# Antibody variants against a Bacillota nucleotidyltransferase domain-containing protein

One loop aspartate stood out on the target, a nucleotidyltransferase domain-containing protein from Bacillota: it formed salt bridges with both a lysine and an arginine of the starting antibody Fv. All structures and binding effects described here were computed, and none was measured.

Target sequence: MKFGISGDTLSIIISTLREFAEIKKASVFGSRALGNYKNGSDIDLVVFGPEVTTEIINLLSIKLNEELSLPYYFDVIHYETLDSKELKEHVDTFAKGFYP

Starting Fv: VH: EVQLVQSGAEVKKPGESLKISCKGSGYASTLSRMGWVRQMPGKGLEWMGYIFMLDFQKRYSEKFKVQVTISADKSISTAYLQWSSLKASDTAMYYCARTDKDFYQGKRSYVWGQGTLVTVSS VL: DIVMTQTPLSLSVTPGQPASISCRSSQSLSDGDIIPQLHWYLQKPGQSPQLLIYEVSNRESGVPDRFSGSGSGTDFTLKISRVEAEDVGVYYCMQGLKGRDTFGQGTKVEIK

Structure prediction before any mutation:
Amino acid sequence: MKFGISGDTLSIIISTLREFAEIKKASVFGSRALGNYKNGSDIDLVVFGPEVTTEIINLLSIKLNEELSLPYYFDVIHYETLDSKELKEHVDTFAKGFYP
Amino acid sequence: EVQLVQSGAEVKKPGESLKISCKGSGYASTLSRMGWVRQMPGKGLEWMGYIFMLDFQKRYSEKFKVQVTISADKSISTAYLQWSSLKASDTAMYYCARTDKDFYQGKRSYVWGQGTLVTVSS
Amino acid sequence: DIVMTQTPLSLSVTPGQPASISCRSSQSLSDGDIIPQLHWYLQKPGQSPQLLIYEVSNRESGVPDRFSGSGSGTDFTLKISRVEAEDVGVYYCMQGLKGRDTFGQGTKVEIK
Repeated sequence: MKFGISGDTLSIIISTLREFAEIKKASVFGSRALGNYKNGSDIDLVVFGPEVTTEIINLLSIKLNEELSLPYYFDVIHYETLDSKELKEHVDTFAKGFYP
Repeated sequence: EVQLVQSGAEVKKPGESLKISCKGSGYASTLSRMGWVRQMPGKGLEWMGYIFMLDFQKRYSEKFKVQVTISADKSISTAYLQWSSLKASDTAMYYCARTDKDFYQGKRSYVWGQGTLVTVSS
Repeated sequence: DIVMTQTPLSLSVTPGQPASISCRSSQSLSDGDIIPQLHWYLQKPGQSPQLLIYEVSNRESGVPDRFSGSGSGTDFTLKISRVEAEDVGVYYCMQGLKGRDTFGQGTKVEIK
């Protein structure tokens, strides 16, 4: 169990990320990276890749939140296009890689 | 001390356009989601959709996704709900609701606006 | 969409007496150890909804301890140990699974 996420759930997330060749890396951020999550906490994902588009982020988010039978809210952001200094600093400091 | 202030009541005729607003004040997270909820007269609450304030991704309830447009202006922390052509059946109270996350506390907060009454009648 | 069914739809309570509101989902909101995204709101007359209970049993800041929530799977309950005049309004359960929130139809609580 990593980040309070079962191995089975994490495997499904990884398999879903693999469907998008543009995604080169992914990390968990937010409470699950900090270790102060609750069981029902969101899964906050940052994906990396210079070719990742807004369309790819939207498709990934739909798969994780609506198409798959996972009992979590997923927030998905793209690192290379982040314009929030606060969020970028949090990711740079605390995010934990899990993919590839 | 997060507050949501919605635009004032509207009286419109069928076929007219309308854009109502919901402005956040106080501290705001970049991971905020601004949602809209409809309450028809004498009826319960119906979730309409939300907009993610970081990148303006939107999610709509299936019922509402062709009836309204949700948008936002990050520079003034404001979300909008918009109709291109109002119908009498759009008469309702419309609430905005914001979901904020505090990564350092590991919790969510929920804040509601005061509501905007929209009346559509010939 | 997950359908949320509340019972009763209306409740008339003598001040000081307990009240109990049931909320049932059309599919399980629980998955192993996961805390269900099940919340309770109160809409007082003429006001916007206010959060009372989040994630089944956690009271929002400022909510009196006479309000409590419980449940799992498809069955959830809000209890008011002693109803007061200020508790009048419509109570809604709401599920937030997968970002597609749905509300129950509401339970109107009145003082008799």

That aspartate was Asp42, and its partners were VH Lys101 and VH Arg108. Binder residues carry a VH or VL label, unlabelled residues belong to the target, and numbering is sequential along each chain. Each step was made on the baseline, the best design up to that point.

## The charged contacts at Glu66 and Asp42

Step 1 combined VH Q57F and VH R59T, and computed binding went down. In CDR-H2, VH Arg59 had formed a salt bridge with Glu66, hydrogen-bonded to Ser61 and rested against Asn65, while VH Gln57 had only grazed the target. Threonine is short and uncharged, so losing the arginine was a plausible cause, but the variant could not be placed reliably on the target.

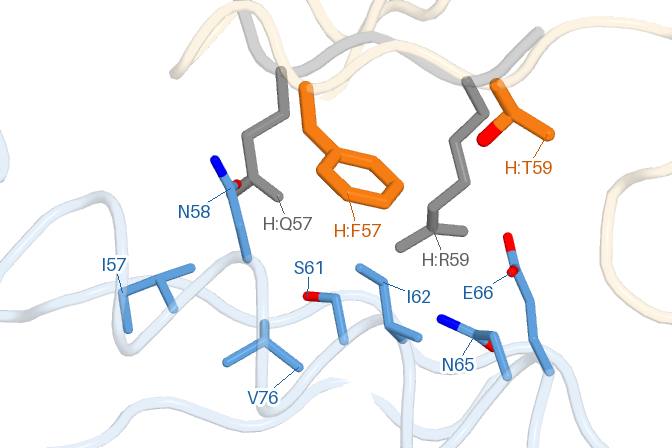
VH Q57F and VH R59T are shown near Ile57, Ser61, Asn65 and Glu66, with old side chains gray, new ones orange and target residues blue. In every panel, a dashed line is a polar contact in that particular model; the text follows the consensus of the predictions, so the two can differ.

Step 2, VH R108P with VL G96S, was predicted to impair binding. VH Arg108 in CDR-H3 had paired with Asp42 and lain against Tyr73, whereas VL Gly96 in CDR-L3 had no lasting contact. Proline removes the charge and restricts the backbone, either of which could have mattered, although the variant's binding geometry remained uncertain.

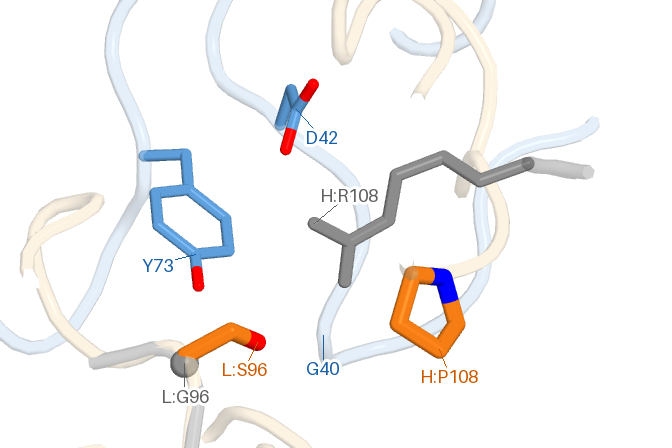
VH R108P and VL G96S are laid onto the earlier design's pose, beside Gly40, Asp42 and Tyr73.

Step 3 introduced VH Q105F, VL I35F and VL K98Q, which together were expected to hurt binding. VL Lys98 in CDR-L3 had touched Asn65 and hydrogen-bonded to the Leu68 backbone. VL Ile35 in CDR-L1 had met Asn39, and VH Gln105 in CDR-H3 had brushed Asn36. With no dependable model of the new complex, the loss could not be traced to one edit. The starting Fv remained the baseline.

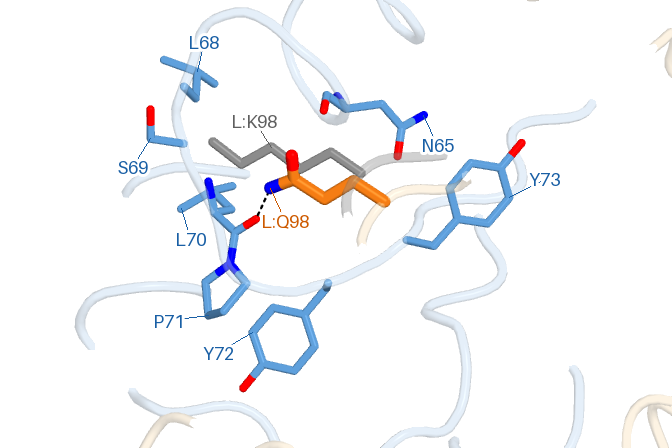
VL K98Q is shown with Asn65 and the target loop from Leu68 to Tyr73.

## The helix bearing Glu86, Leu87 and His90

With VH T30P and VL L97F in step 4, computed binding went up sharply, and both edits were kept. In CDR-H1, VH Thr30 had sat against Ser84, and the proline met Leu87 instead. In CDR-L3, VL Phe97 packed against Pro71, which the leucine had scarcely reached. Better nonpolar contact at either site could explain the gain.

Other contacts shifted too. VH Tyr27 and VH Phe103 reached Glu86, and VH Tyr104 reached His90, while packing was lost between VH Leu54 and Leu87, VH Phe103 and Gly30, and VL Ile35 and Asn39.

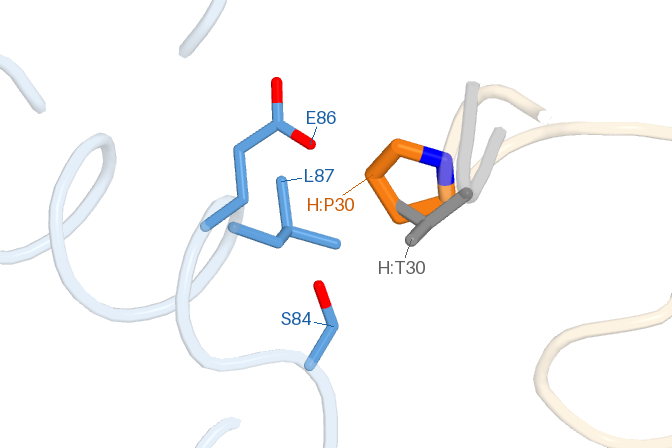
VH T30P is shown beside Ser84, Glu86 and Leu87.

Step 5, VH F103I alone, was predicted to improve binding and became the baseline. This CDR-H3 residue kept its packing against Glu86, Leu87 and His90 but lost a backbone hydrogen bond with Ser31. VH Leu54 regained Leu87, and VH Pro30 replaced VH Tyr27 in packing against Glu86. The smaller hydrophobic side chain may have let the neighbouring loops settle better against the helix.

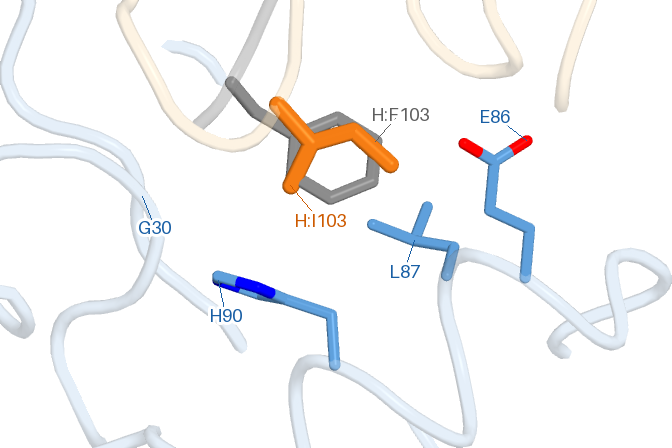
VH F103I is shown among Gly30, Glu86, Leu87 and His90.

In step 6, VH I103A and VH Y104N were expected to reduce affinity greatly. Alanine gave up the isoleucine's helix contacts and only skimmed Gly30 and Ser31. Asparagine kept the backbone hydrogen bond to Asn36 but lost the tyrosine's packing against Leu34, His90 and Phe94. Stripping these adjacent side chains probably left much of the hydrophobic patch uncovered.

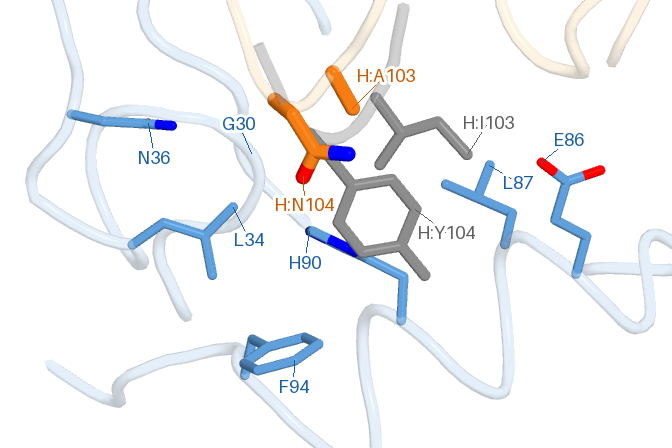
VH Y104N and VH I103A are shown with Leu34, Asn36, Glu86, Leu87, His90 and Phe94.

Step 7 paired VH L54F with VH Y104T, and computed binding fell. In CDR-H2, phenylalanine touched Ile77, Leu82 and Leu87, just as leucine had. VH Thr104 retained Leu34 and the backbone bond to Asn36 but fell short of His90 and Phe94. The missing aromatic ring was therefore the likelier cause, though the edits were not tested separately.

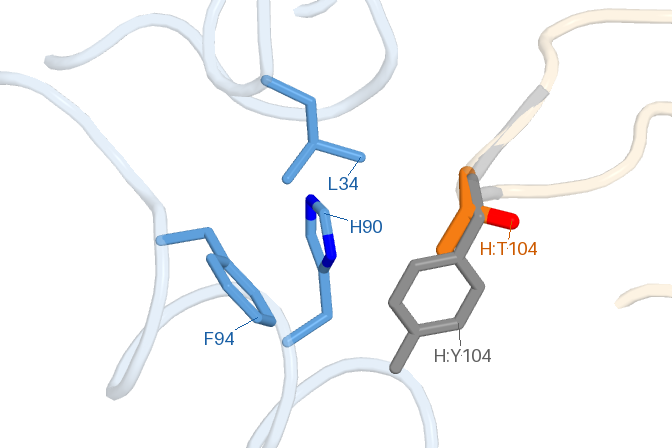
VH Y104T is shown beside Leu34, His90 and Phe94.

## The Pro71 loop and the surface around Asn36

Step 8, VH Q105T with VL D31H, was expected to enhance affinity, and both edits were carried forward. VH Thr105 stayed at the margin, brushing Ser31 as well as Asn36. In CDR-L1, histidine lay against Pro71, as aspartate had. A ring may suit the proline's nonpolar surface better than a carboxylate does, but the contacts themselves did not explain the gain.

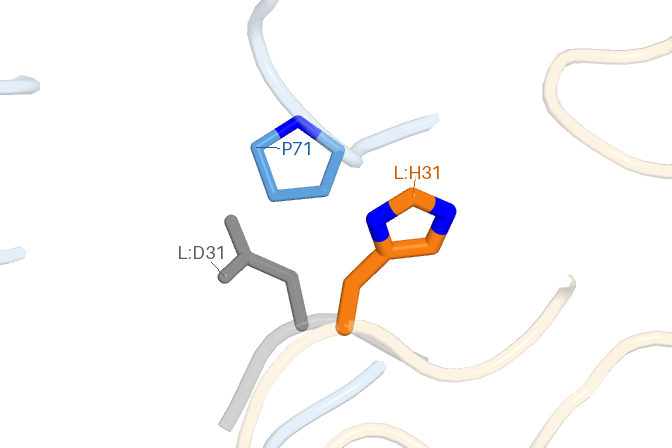
VL D31H is shown next to Pro71.

VH I103V and VH Y104F, in step 9, left computed binding about the same, and the baseline was retained. Valine held Leu87 and His90 while losing Glu86. Phenylalanine reproduced the tyrosine's packing against Leu34, His90 and Phe94 and its backbone bond to Asn36. This suggested that the ring mattered more than the hydroxyl, and that a somewhat smaller branched neighbour was tolerated.

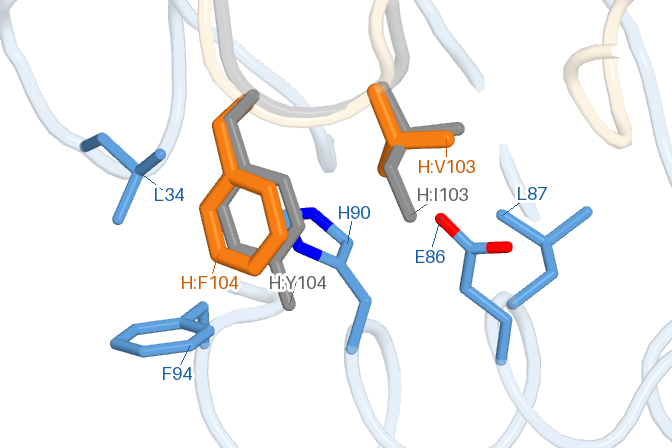
VH Y104F and VH I103V are shown with Leu34, Glu86, Leu87, His90 and Phe94.

Step 10 brought VH T105I and VL K98H, which were predicted to impair binding. VH Ile105 remained as peripheral as the threonine. VL Lys98 had hydrogen-bonded to the backbones of Asn65, Leu68 and Leu70, but histidine held only Asn65. A flexible lysine can offer its charged tip to a cluster of carbonyls, which a short, rigid ring probably could not match. Elsewhere, VH Gln57 traded packing against Ile57 for a hydrogen bond to the Thr54 backbone, and VL Arg100 added packing against Glu66.

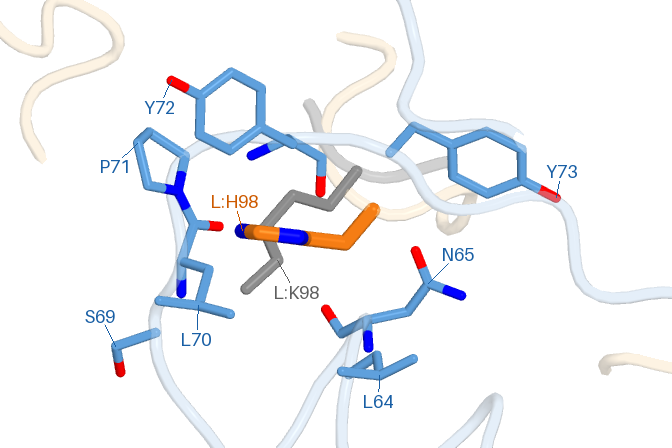
VL K98H is shown with Leu64, Asn65 and the target loop from Ser69 to Tyr73.

## Glu66, the Ile77 strand and neighbouring loops

After VH L31F, VH R59H and VL R100A in step 11, computed binding went down steeply. VH Arg59 and VL Arg100, in CDR-L3, had each formed a salt bridge with Glu66. Histidine made only glancing contact, and alanine made none that lasted. In CDR-H1, VH Phe31 kept Phe29 and added Asp44 and Leu87, while VL Ile34 gained Asn39. Depriving Glu66 of its positive partners was the likeliest explanation, although a bulky ring beside the charged Asp44 might also have carried a cost.

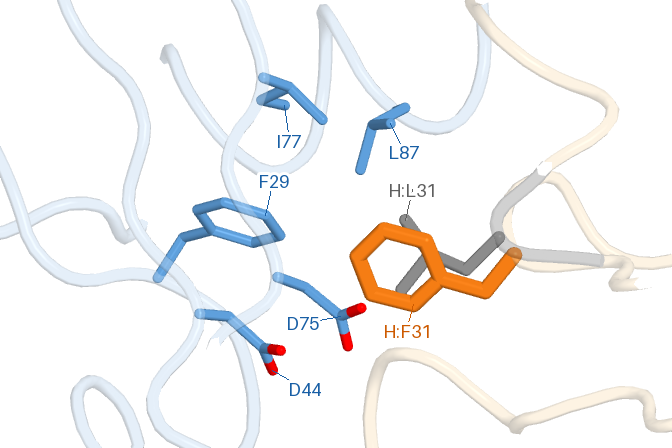
VH L31F is shown among Phe29, Asp44, Asp75, Ile77 and Leu87.

Step 12, VH Y27N with VH F52S, was expected to hurt binding. VH Tyr27 in CDR-H1 had hydrogen-bonded to Glu86, and VH Phe52 in CDR-H2 had covered Ile77. Neither of the shorter replacements stayed in touch with the target. VH Leu31 also left Phe29, and VH Arg33 lost its salt bridge with Asp75. Because these losses came together, none could be singled out.

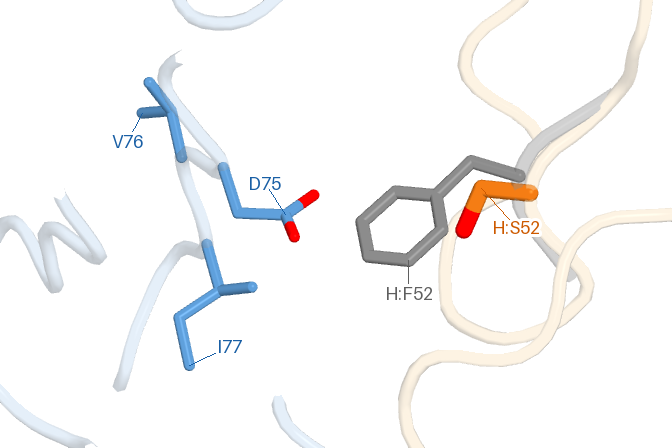
VH F52S is shown beside Asp75, Val76 and Ile77.

In step 13, VH R59H and VL D33Q were expected to reduce affinity. Histidine again lost the salt bridge and hardly reached Glu66, and VH Gln57 slipped off Ile57. In CDR-L1, glutamine made fuller contact with Asn39 than aspartate had. That contact apparently could not offset replacing arginine with a shorter, mostly neutral side chain.

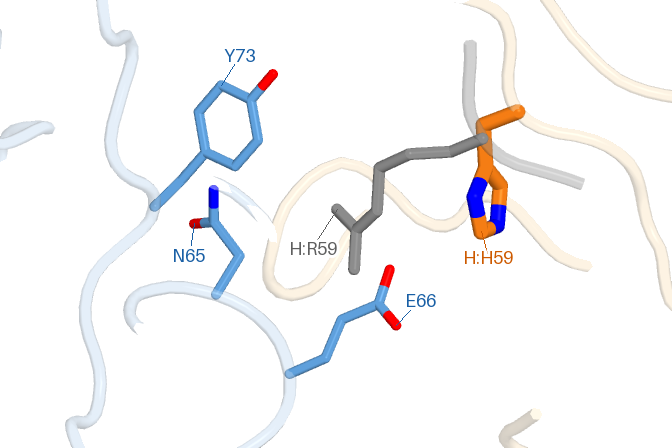
VH R59H is shown near Asn65, Glu66 and Tyr73.

Step 14 combined VH F52T, VH R108K and VL I34V, and computed binding went up, making this the baseline. Lysine preserved the salt bridge with Asp42. Threonine gave up Ile77, and valine in CDR-L1 kept Gly40 but lost Pro71 and Tyr72. The VH Arg33 bridge to Asp75 and the VH Leu54 contact with Leu87 also disappeared. These changes did not explain the gain. They did suggest that the Ile77 packing and Asp75 bridge also lost in step 12 were dispensable, at least in this combination.

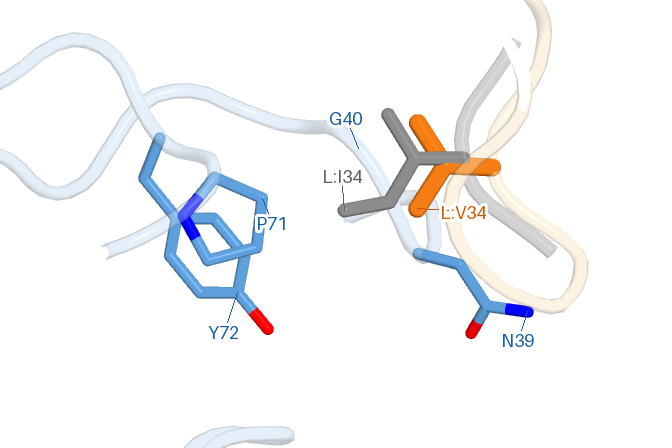
VL I34V is shown with Asn39, Gly40, Pro71 and Tyr72.

Step 15, VH R59F alone, was predicted to impair binding. Phenylalanine leaned against Ser61 and abandoned Glu66, although VL Arg100 gained packing there. This isolated edit agreed with the threonine and histidine variants and supported the inference that the position needed a long, positively charged side chain.

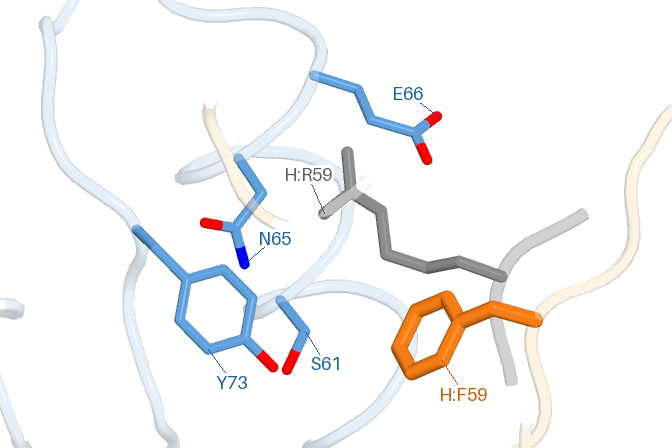
VH R59F is shown beside Ser61, Asn65, Glu66 and Tyr73.

## The whole interface

The best design came from step 14, and its predicted binding was far better than that of the starting Fv. It carried T30P, F52T, F103I, Q105T and R108K in VH, and D31H, I34V and L97F in VL. Its interface was modelled with confidence.

Final Fv: VH: EVQLVQSGAEVKKPGESLKISCKGSGYASPLSRMGWVRQMPGKGLEWMGYITMLDFQKRYSEKFKVQVTISADKSISTAYLQWSSLKASDTAMYYCARTDKDIYTGKKSYVWGQGTLVTVSS VL: DIVMTQTPLSLSVTPGQPASISCRSSQSLSHGDVIPQLHWYLQKPGQSPQLLIYEVSNRESGVPDRFSGSGSGTDFTLKISRVEAEDVGVYYCMQGFKGRDTFGQGTKVEIK

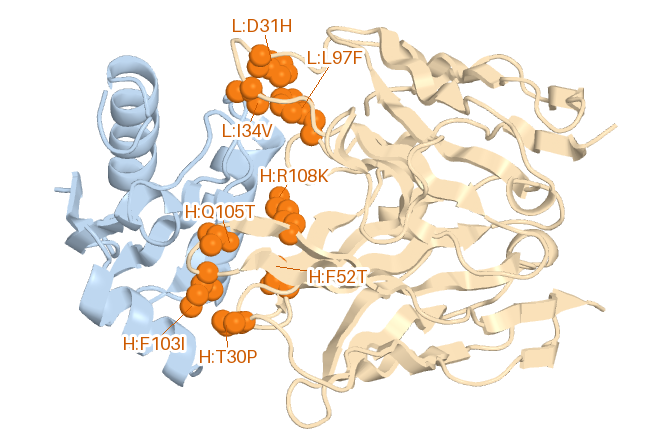
The whole final complex is shown with the target pale blue, the binder pale orange and the side chains that differ from the start as orange spheres.

The predictions favored hydrophobic cover around Leu87 and His90, with a medium-sized branched side chain at VH 103 and an aromatic ring at VH 104 that also reached Leu34 and Phe94. They favored VH Pro30 against the same helix, and rings at VL 31 and VL 97 against Pro71, though each of these arrived with another edit.

At the polar sites, the predictions favored positive charge: arginine at VH 59 for Glu66, probably supported by VL Arg100; lysine at VL 98 for the backbones of Asn65, Leu68 and Leu70; and lysine or arginine at VH 108 for Asp42. VH Lys101 bridged Asp42, Asp44 and Asp75 but was never varied.

The changes to avoid were neutral replacements at VH 59, VH 108 or VL 98, alanine at VH 103, and small polar residues at VH 104. Most of that evidence came from combined edits. The largest predicted losses came in the variants that trimmed VH 103 and VH 104 to alanine and asparagine or removed both arginines facing Glu66.